Biochemist: The target is 8-oxo-dGTP diphosphatase from Halieaceae: MPNTEPKVSLKVAVGVVVRGTQVCLSRRRAEQHLAGLWEFPGGKIESGETSQEALHRELFEELGILVNASEPLQTVGHDYASRRVELQCWFVTDFSGEPVGKEGQEVTWVAIDECGEYPMPPPNRVILDSLRRRLASGQVK

The starting minibinder is: DVEEIVAGMSEDELIALAQAMYEAAKNNPKAWRAFLKLLRASREGPGSERFKEVLAELYRAIKRAAQ

Folding the sequences together gives this model.
Amino acid sequence: MPNTEPKVSLKVAVGVVVRGTQVCLSRRRAEQHLAGLWEFPGGKIESGETSQEALHRELFEELGILVNASEPLQTVGHDYASRRVELQCWFVTDFSGEPVGKEGQEVTWVAIDECGEYPMPPPNRVILDSLRRRLASGQVK
Amino acid sequence: DVEEIVAGMSEDELIALAQAMYEAAKNNPKAWRAFLKLLRASREGPGSERFKEVLAELYRAIKRAAQ
């Protein structure tokens, strides 16, 4: 790859964990910025990791689940005041274990049709729309 | 011996052991690569022979790093 202009950017792996018609959401803890908002679980892709490796690690770390299979869903870009964030979203329907908040956060299953009632950061709403479109079209890959 | 113990574990016990191994490996670069191998092995489920084999390998790698 040719040398590109340096950018302040962050790449994040996000897990859209689905069971039936429900999706797994976690709630930001009281000690965090934007406390009380709900989000899809995930985290920063670290040096030396692929996006999928980071996804599986973050879901294990935050929810205690072992992902058996994951597939790309969508990439969502979002500009914050001082940086650009790229959310690399993965569709996860095949996992072992039961999601629990391993870091003390609230975790719950929410009907996909009811997720709009949960306060979420704007990028997570875009992810939700993509999920709804994927499921409505019958595309599961 | 660790292979015998792992072979007798339930799925919940295997997941719990993997969680303990994560905590031990997350600050140890040599063990961290072995932990990522375990996560890749989870594609066959935590009850699979492959997952159990890699889990035993990870346990030994963590023990060696603690010397």
């Amino acid at each position: 790859m040719p040398n590109t202009e340096p950018k302040v950017s962050l790449k994040v792996a996000v897990g859209v964990v689905v069971r039936g018609t429900q999706v797994c959401l976690s709630r930001r803890r009281a000690e965090q910025h934007l406390a009380g908002l709900w989000e899809f679980p995930g985290g920063k892709i670290e040096s030396g990791e692929t996006s999928q490796e980071a996804l599986h690690r973050e879901l294990f770390e935050e929810l205690g689940i072992l992902v058996n299979a994951s597939e790309p869903l969508q990439t969502v870009g979002h500009d914050y005041a001082s940086r650009r964030v790229e959310l690399q979203c993965w569709f996860v329907t095949d996992f072992s274990g039961e999601p629990v908040g391993k870091e003390g956060q609230e975790v719950t299953w929410v009907a996909i049709d009811e997720c709009g009632e949960y306060p979420m950061p704007p990028p997570n709403r875009v992810i939700l729309d993509s999920l709804r479109r994927r499921l409505a079209s019958g595309q599961v890959k | 011996d660790v292979e015998e113990i792992v072979a007798g574990m339930s799925e919940d016990e295997l997941i719990a052991l993997a969680q303990a191994m994560y905590e031990a490996a997350k600050n140890n670069p040599k063990a961290w690569r072995a932990f990522l191998k375990l996560l890749r092995a989870s594609r066959e489920g935590p009850g699979s022979e492959r997952f159990k084999e890699v889990l035993a390998e990870l346990y030994r790698a963590i023990k060696r790093a603690a010397q």

Structural biologist: All structures and binding effects here are inferred by computation, not observed.

Biochemist: What does the first trial, G8S, Y22R and S42A in the binder, do?

Structural biologist: It is predicted to be deleterious against the start, our initial reference. Y22 packs on the target's F60 and E61 and hydrogen-bonds to E61, S42 bonds to the target's V67 backbone, and G8 has no steady contact. The variant has no reliable pose, perhaps because arginine cannot replace the ring's flat packing surface.

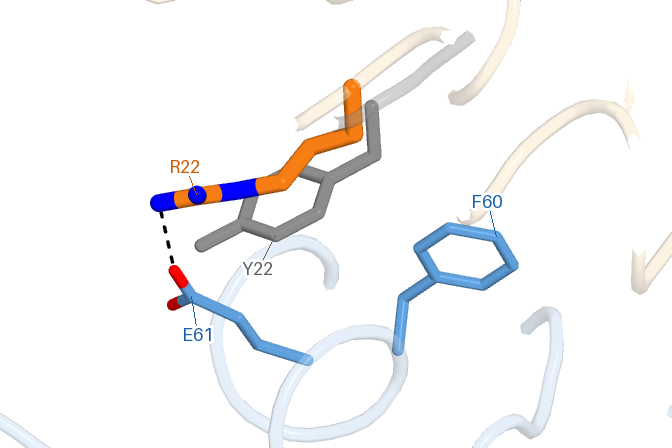
Y22R beside target F60 and E61, with the old side chain gray, the new one orange and target residues blue. In every panel, a dashed line is a polar contact in that particular model; the description keeps to bonds found in a majority of the models.

Biochemist: And F35W, L36K and L39E, in helix 3?

Structural biologist: These are predicted to be deleterious, and the placement becomes uncertain. In the reference, F35 and L39 lie against the target's F60, L39 also meets its R57, and L36 only grazes its E49. Burying glutamate beside that phenyl ring is probably costly.

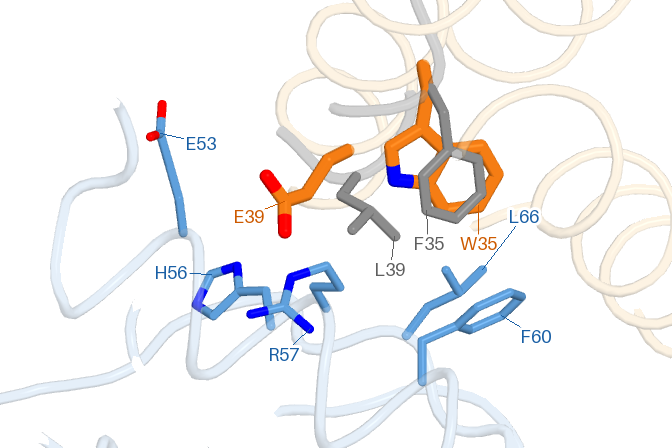
L39E and F35W near target E53, H56, R57, F60 and L66.

Biochemist: What about R43K alone?

Structural biologist: The prediction is neutral, so the reference stays. Arginine rests on the target's N68, while lysine keeps the charge but merely brushes N68 and V67. That packing seems dispensable.

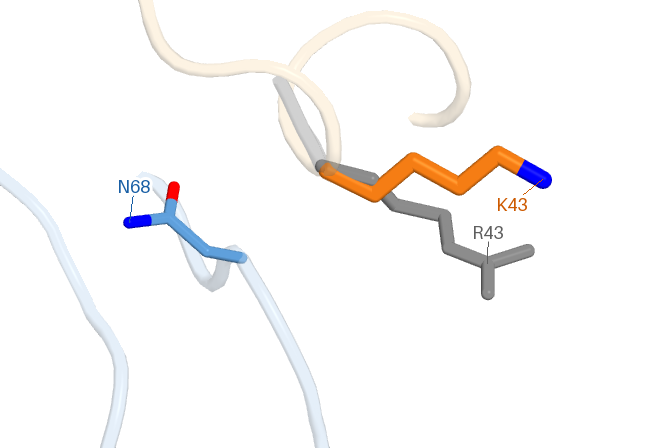
R43K beside target N68.

Biochemist: How does A18P fare?

Structural biologist: It is predicted to be deleterious. A18 sits in helix 2 against the target's F60. Proline cannot donate a backbone hydrogen bond and may distort the helix, which would explain why no dependable complex emerges.

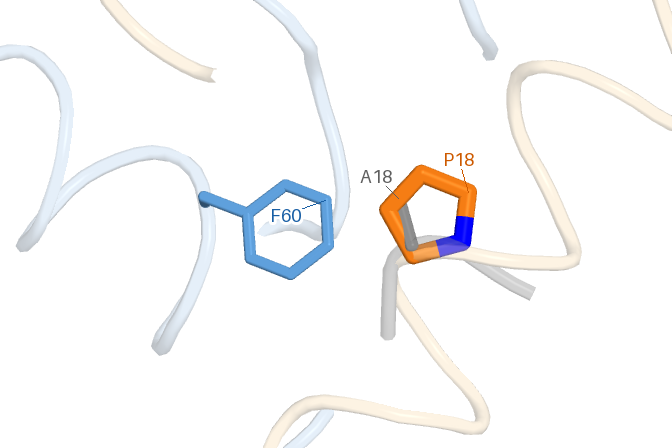
A18P beside target F60.

Biochemist: And D12S, earlier in that helix?

Structural biologist: It is predicted to be neutral and is not kept. Neither side chain touches the target steadily.

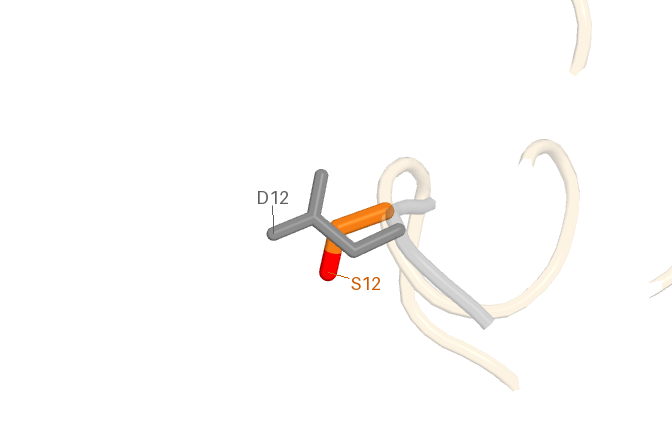
D12S, with no target residue close enough to draw.

Biochemist: What comes of D1S, Q19Y and R43K?

Structural biologist: They are predicted to be strongly beneficial and give the new reference. Q19 packs on the target's F60 and hydrogen-bonds to its K102 and G64 backbone. Y19 instead lies across F60, E61 and K102, bonding to the E61 backbone. Position 1 makes no steady contact, and R43K is neutral alone, so tyrosine's broader surface is the likeliest cause, though it is not isolated.

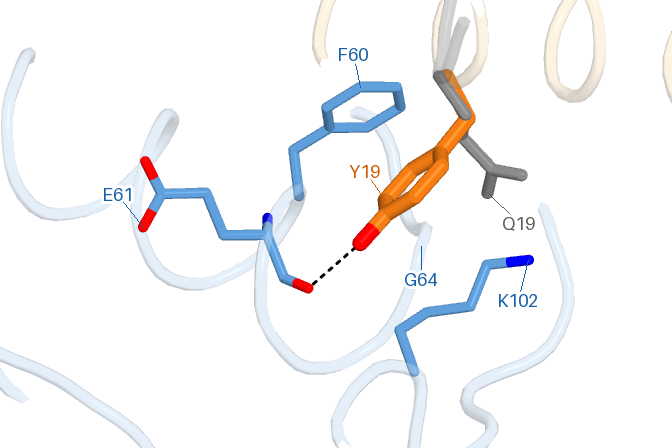
Q19Y among target F60, E61, G64 and K102.

Biochemist: Now I15V, A18V and F35N?

Structural biologist: The predicted effect is strongly deleterious, with no trustworthy pose. I15 normally meets the target's S96, while A18 and F35 touch its F60. Valine is a poorer helix former and asparagine removes an aromatic surface, so any of these could contribute.

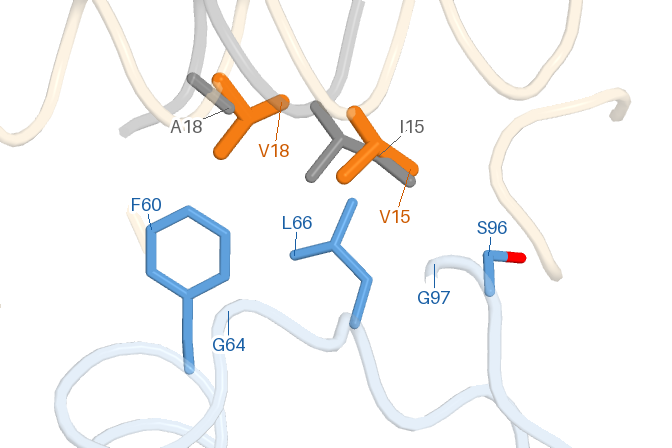
I15V and A18V near target F60, G64, L66, S96 and G97.

Biochemist: And I15T, L36E and P46H?

Structural biologist: These too are predicted to be strongly deleterious. I15 and the loop residue P46 both rest on the target's S96, whereas L36 scarcely reaches its R57. The variant cannot be placed reliably, possibly because it loses nonpolar packing and proline's restraint on the loop.

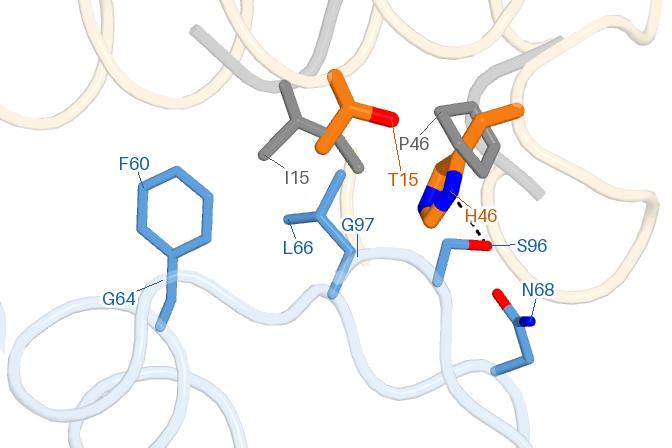
P46H and I15T near target F60, G64, L66, N68, S96 and G97.

Biochemist: What does S42A do on its own?

Structural biologist: It is predicted to be beneficial and joins the reference. Alanine gives up serine's hydrogen bond to the target's V67 backbone but still packs on its L66. A methyl group probably suits both that leucine and the binder's helix better. This also suggests S42A is not what hurts the first trial.

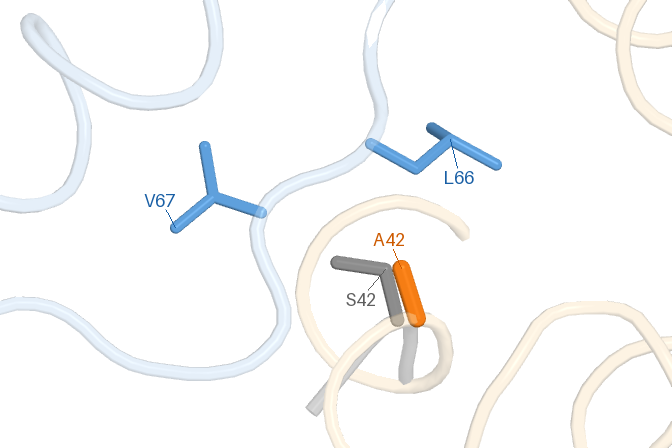
S42A beside target L66 and V67.

Biochemist: What about A18R with K43R?

Structural biologist: The pair is predicted to be strongly deleterious, leaving the binding mode unresolved. K43 only skims the target's Q52, H56, V67 and N68, and arginine is tolerated there in the start. Suspicion therefore falls on R18, a long, charged side chain where alanine sits close to the target's F60.

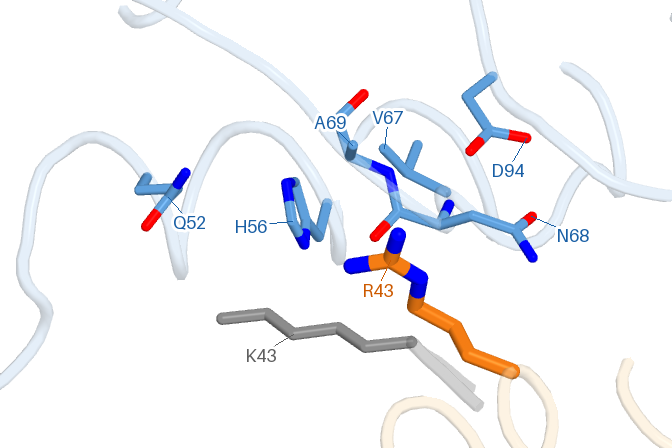
K43R overlaid on the earlier pose, near target Q52, H56, V67, N68, A69 and D94.

Biochemist: And A18L with Y19E?

Structural biologist: Strongly deleterious is the prediction, and no clear pose remains. Glutamate removes the ring covering the target's F60, E61, G64 and K102, and could repel E61. Leucine may also crowd the space that A18 occupies.

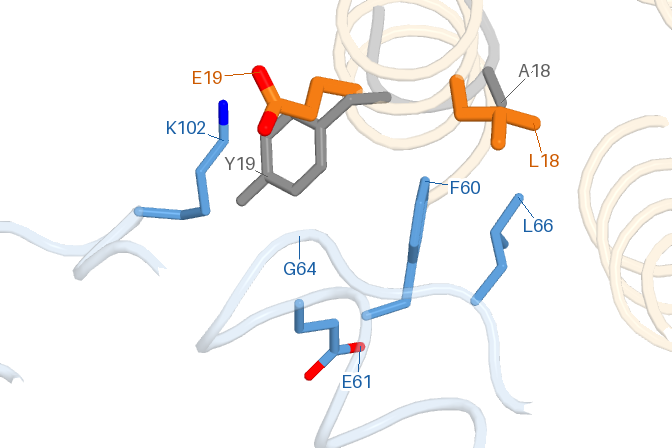
Y19E and A18L overlaid on the earlier pose, near target F60, E61, G64, L66 and K102.

Biochemist: How do Y19F and L39F compare?

Structural biologist: They are predicted to be deleterious. F19 retains much of tyrosine's packing but loses the target's G64 and the bond to its E61 backbone. F39 adds the target's L66 to R57 and F60, while the binder's F35 leaves F60. New contacts elsewhere, including a salt bridge from binder R40 to target E53, apparently do not compensate.

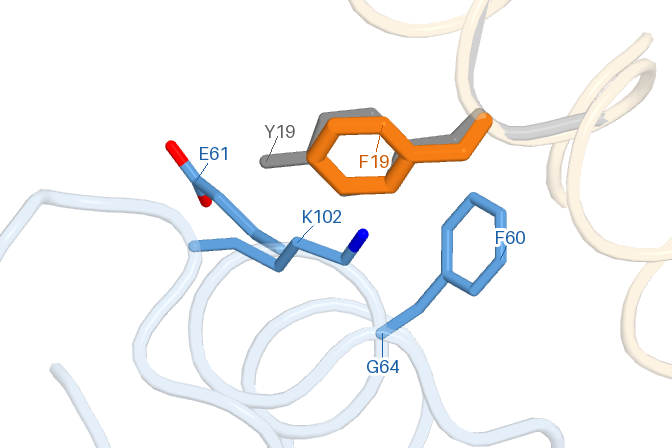
Y19F among target F60, E61, G64 and K102.

Biochemist: Next, I15P, Y22N and L39V?

Structural biologist: The set is predicted to be strongly deleterious, without a credible complex. Proline replaces the isoleucine facing the target's S96 and may bend helix 2. The other edits shrink side chains that cover its F60.

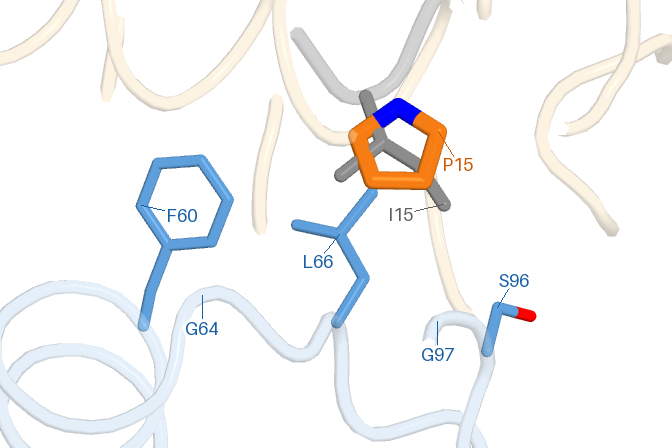
I15P overlaid on the earlier pose, near target F60, G64, L66, S96 and G97.

Biochemist: What happens with Y19S, Y22F and K43R?

Structural biologist: A strongly deleterious effect is predicted, and the pose is uncertain. Both tyrosines lie on the target's F60 and E61, while position 43 is peripheral. Serine is probably too small to fill Y19's place, though the loss of Y22's hydroxyl may matter too.

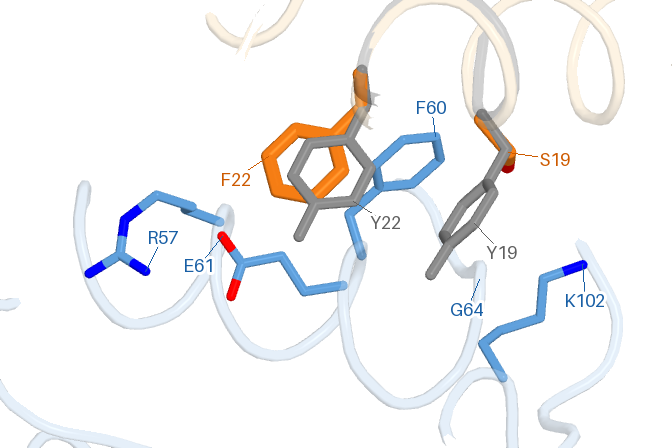
Y19S and Y22F overlaid on the earlier pose, near target R57, F60, E61, G64 and K102.

Biochemist: And Y19E, Y22K and F51I?

Structural biologist: They are predicted to be strongly deleterious, with no convincing placement. Charged chains replace both rings on the target's F60, and the ring in helix 4 that meets its L66 also goes. Any pairing with the target's K102 or E61 seems a poor substitute for that packing.

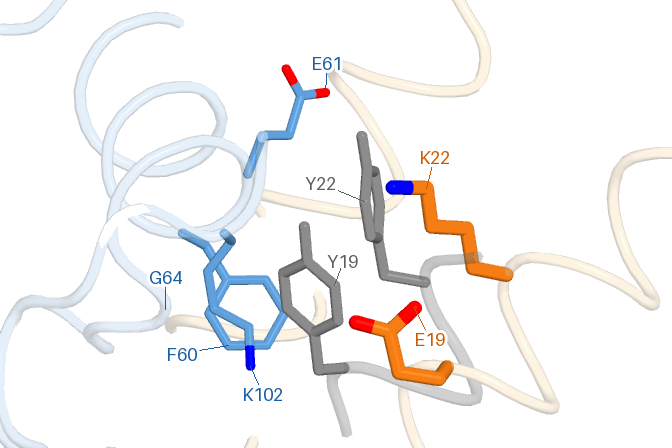
Y19E and Y22K overlaid on the earlier pose, near target F60, E61, G64 and K102.

Biochemist: What about I15L, Y22H and K43L?

Structural biologist: This combination is predicted to be strongly deleterious. L15 trades the target's S96 for its L66, and L43 settles on its H56. H22 keeps F60 but loses E61. The unedited Y19 also loses its packing and hydrogen bond with E61, and P46 leaves S96, suggesting that the whole fit shifts.

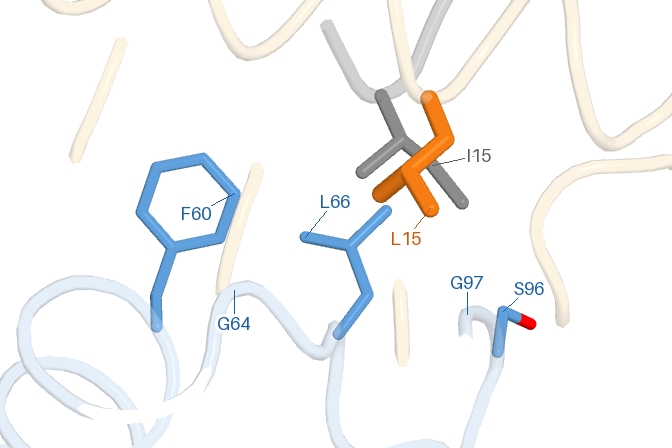
I15L near target F60, G64, L66, S96 and G97.

Biochemist: And N27S with A66L?

Structural biologist: The pair is predicted to be beneficial and becomes part of the reference. The binder's position 27 is in a loop and its position 66 is in helix 4. Neither touches the target steadily before or after, so contacts do not explain the gain.

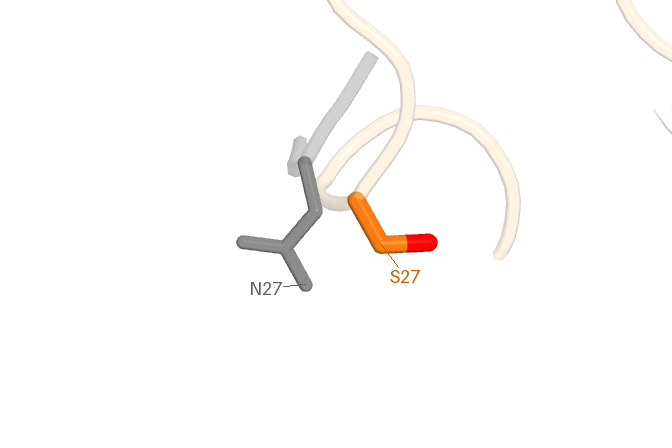
N27S, with no target residue close enough to draw.

Biochemist: How about N28D and E44N?

Structural biologist: They are predicted to be neutral, and the reference is unchanged. These loop and helix 3 positions make no lasting target contact in either version.

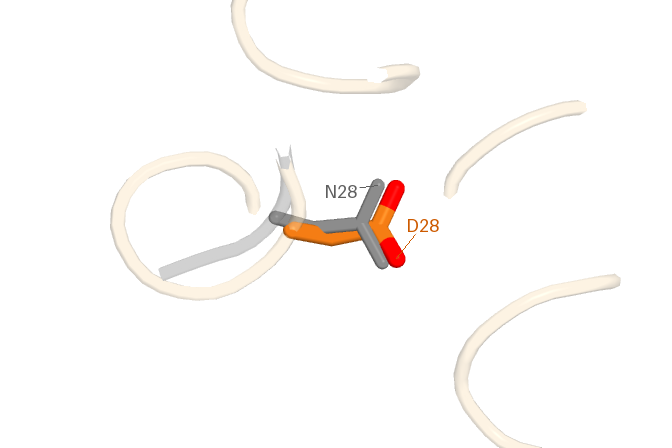
N28D, with no target residue close enough to draw.

Biochemist: And E11P, Y22F and K43L?

Structural biologist: They are predicted to be strongly deleterious, with the pose again in doubt. E11 and K43 touch the target only lightly, whereas Y22 packs on its F60 and E61. Proline might disturb helix 2, or the missing hydroxyl might matter, but the effects cannot be separated.

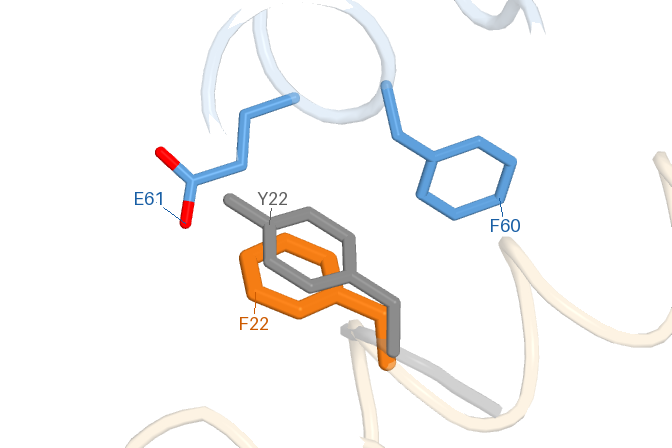
Y22F overlaid on the earlier pose, beside target F60 and E61.

Biochemist: Which design is best overall?

Structural biologist: The one carrying D1S, Q19Y, N27S, S42A, R43K and A66L. It is predicted to be far better than the start, with a confidently modelled interface: SVEEIVAGMSEDELIALAYAMYEAAKSNPKAWRAFLKLLRAAKEGPGSERFKEVLAELYRAIKRALQ

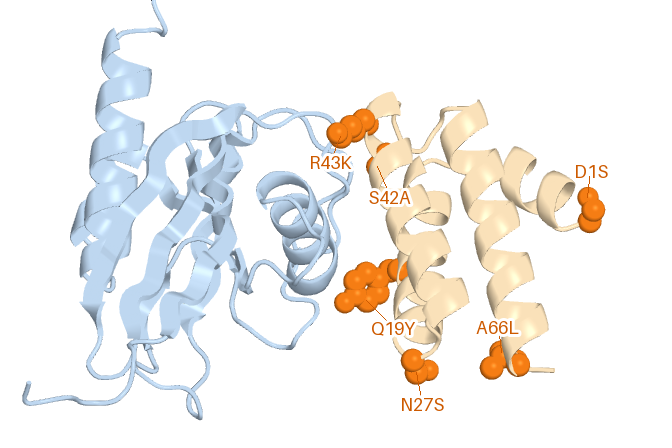
The final complex, with the target pale blue, the binder pale orange and side chains that differ from the start as orange spheres.

Biochemist: So what does this target want from a binder?

Structural biologist: The predictions favor surrounding its F60 with aromatic and nonpolar side chains: the binder's Y19, Y22, F35 and L39. Tyrosine suits position 19, where it also reaches the target's G64 and K102 and hydrogen-bonds to the E61 backbone. Around this center, the binder's W32 and L39 rest on the target's R57, a small A42 and an aromatic F51 on its L66, and I15 and P46 on its S96. Binder position 43 accepts lysine or arginine.

The predictions argue against proline in helix 2, larger residues at 18, and charged or small polar replacements around the target's F60, although most of that evidence comes from combined edits. They also favor fit over extra polar contacts: a design can gain a salt bridge and fare worse, or lose a hydrogen bond and improve.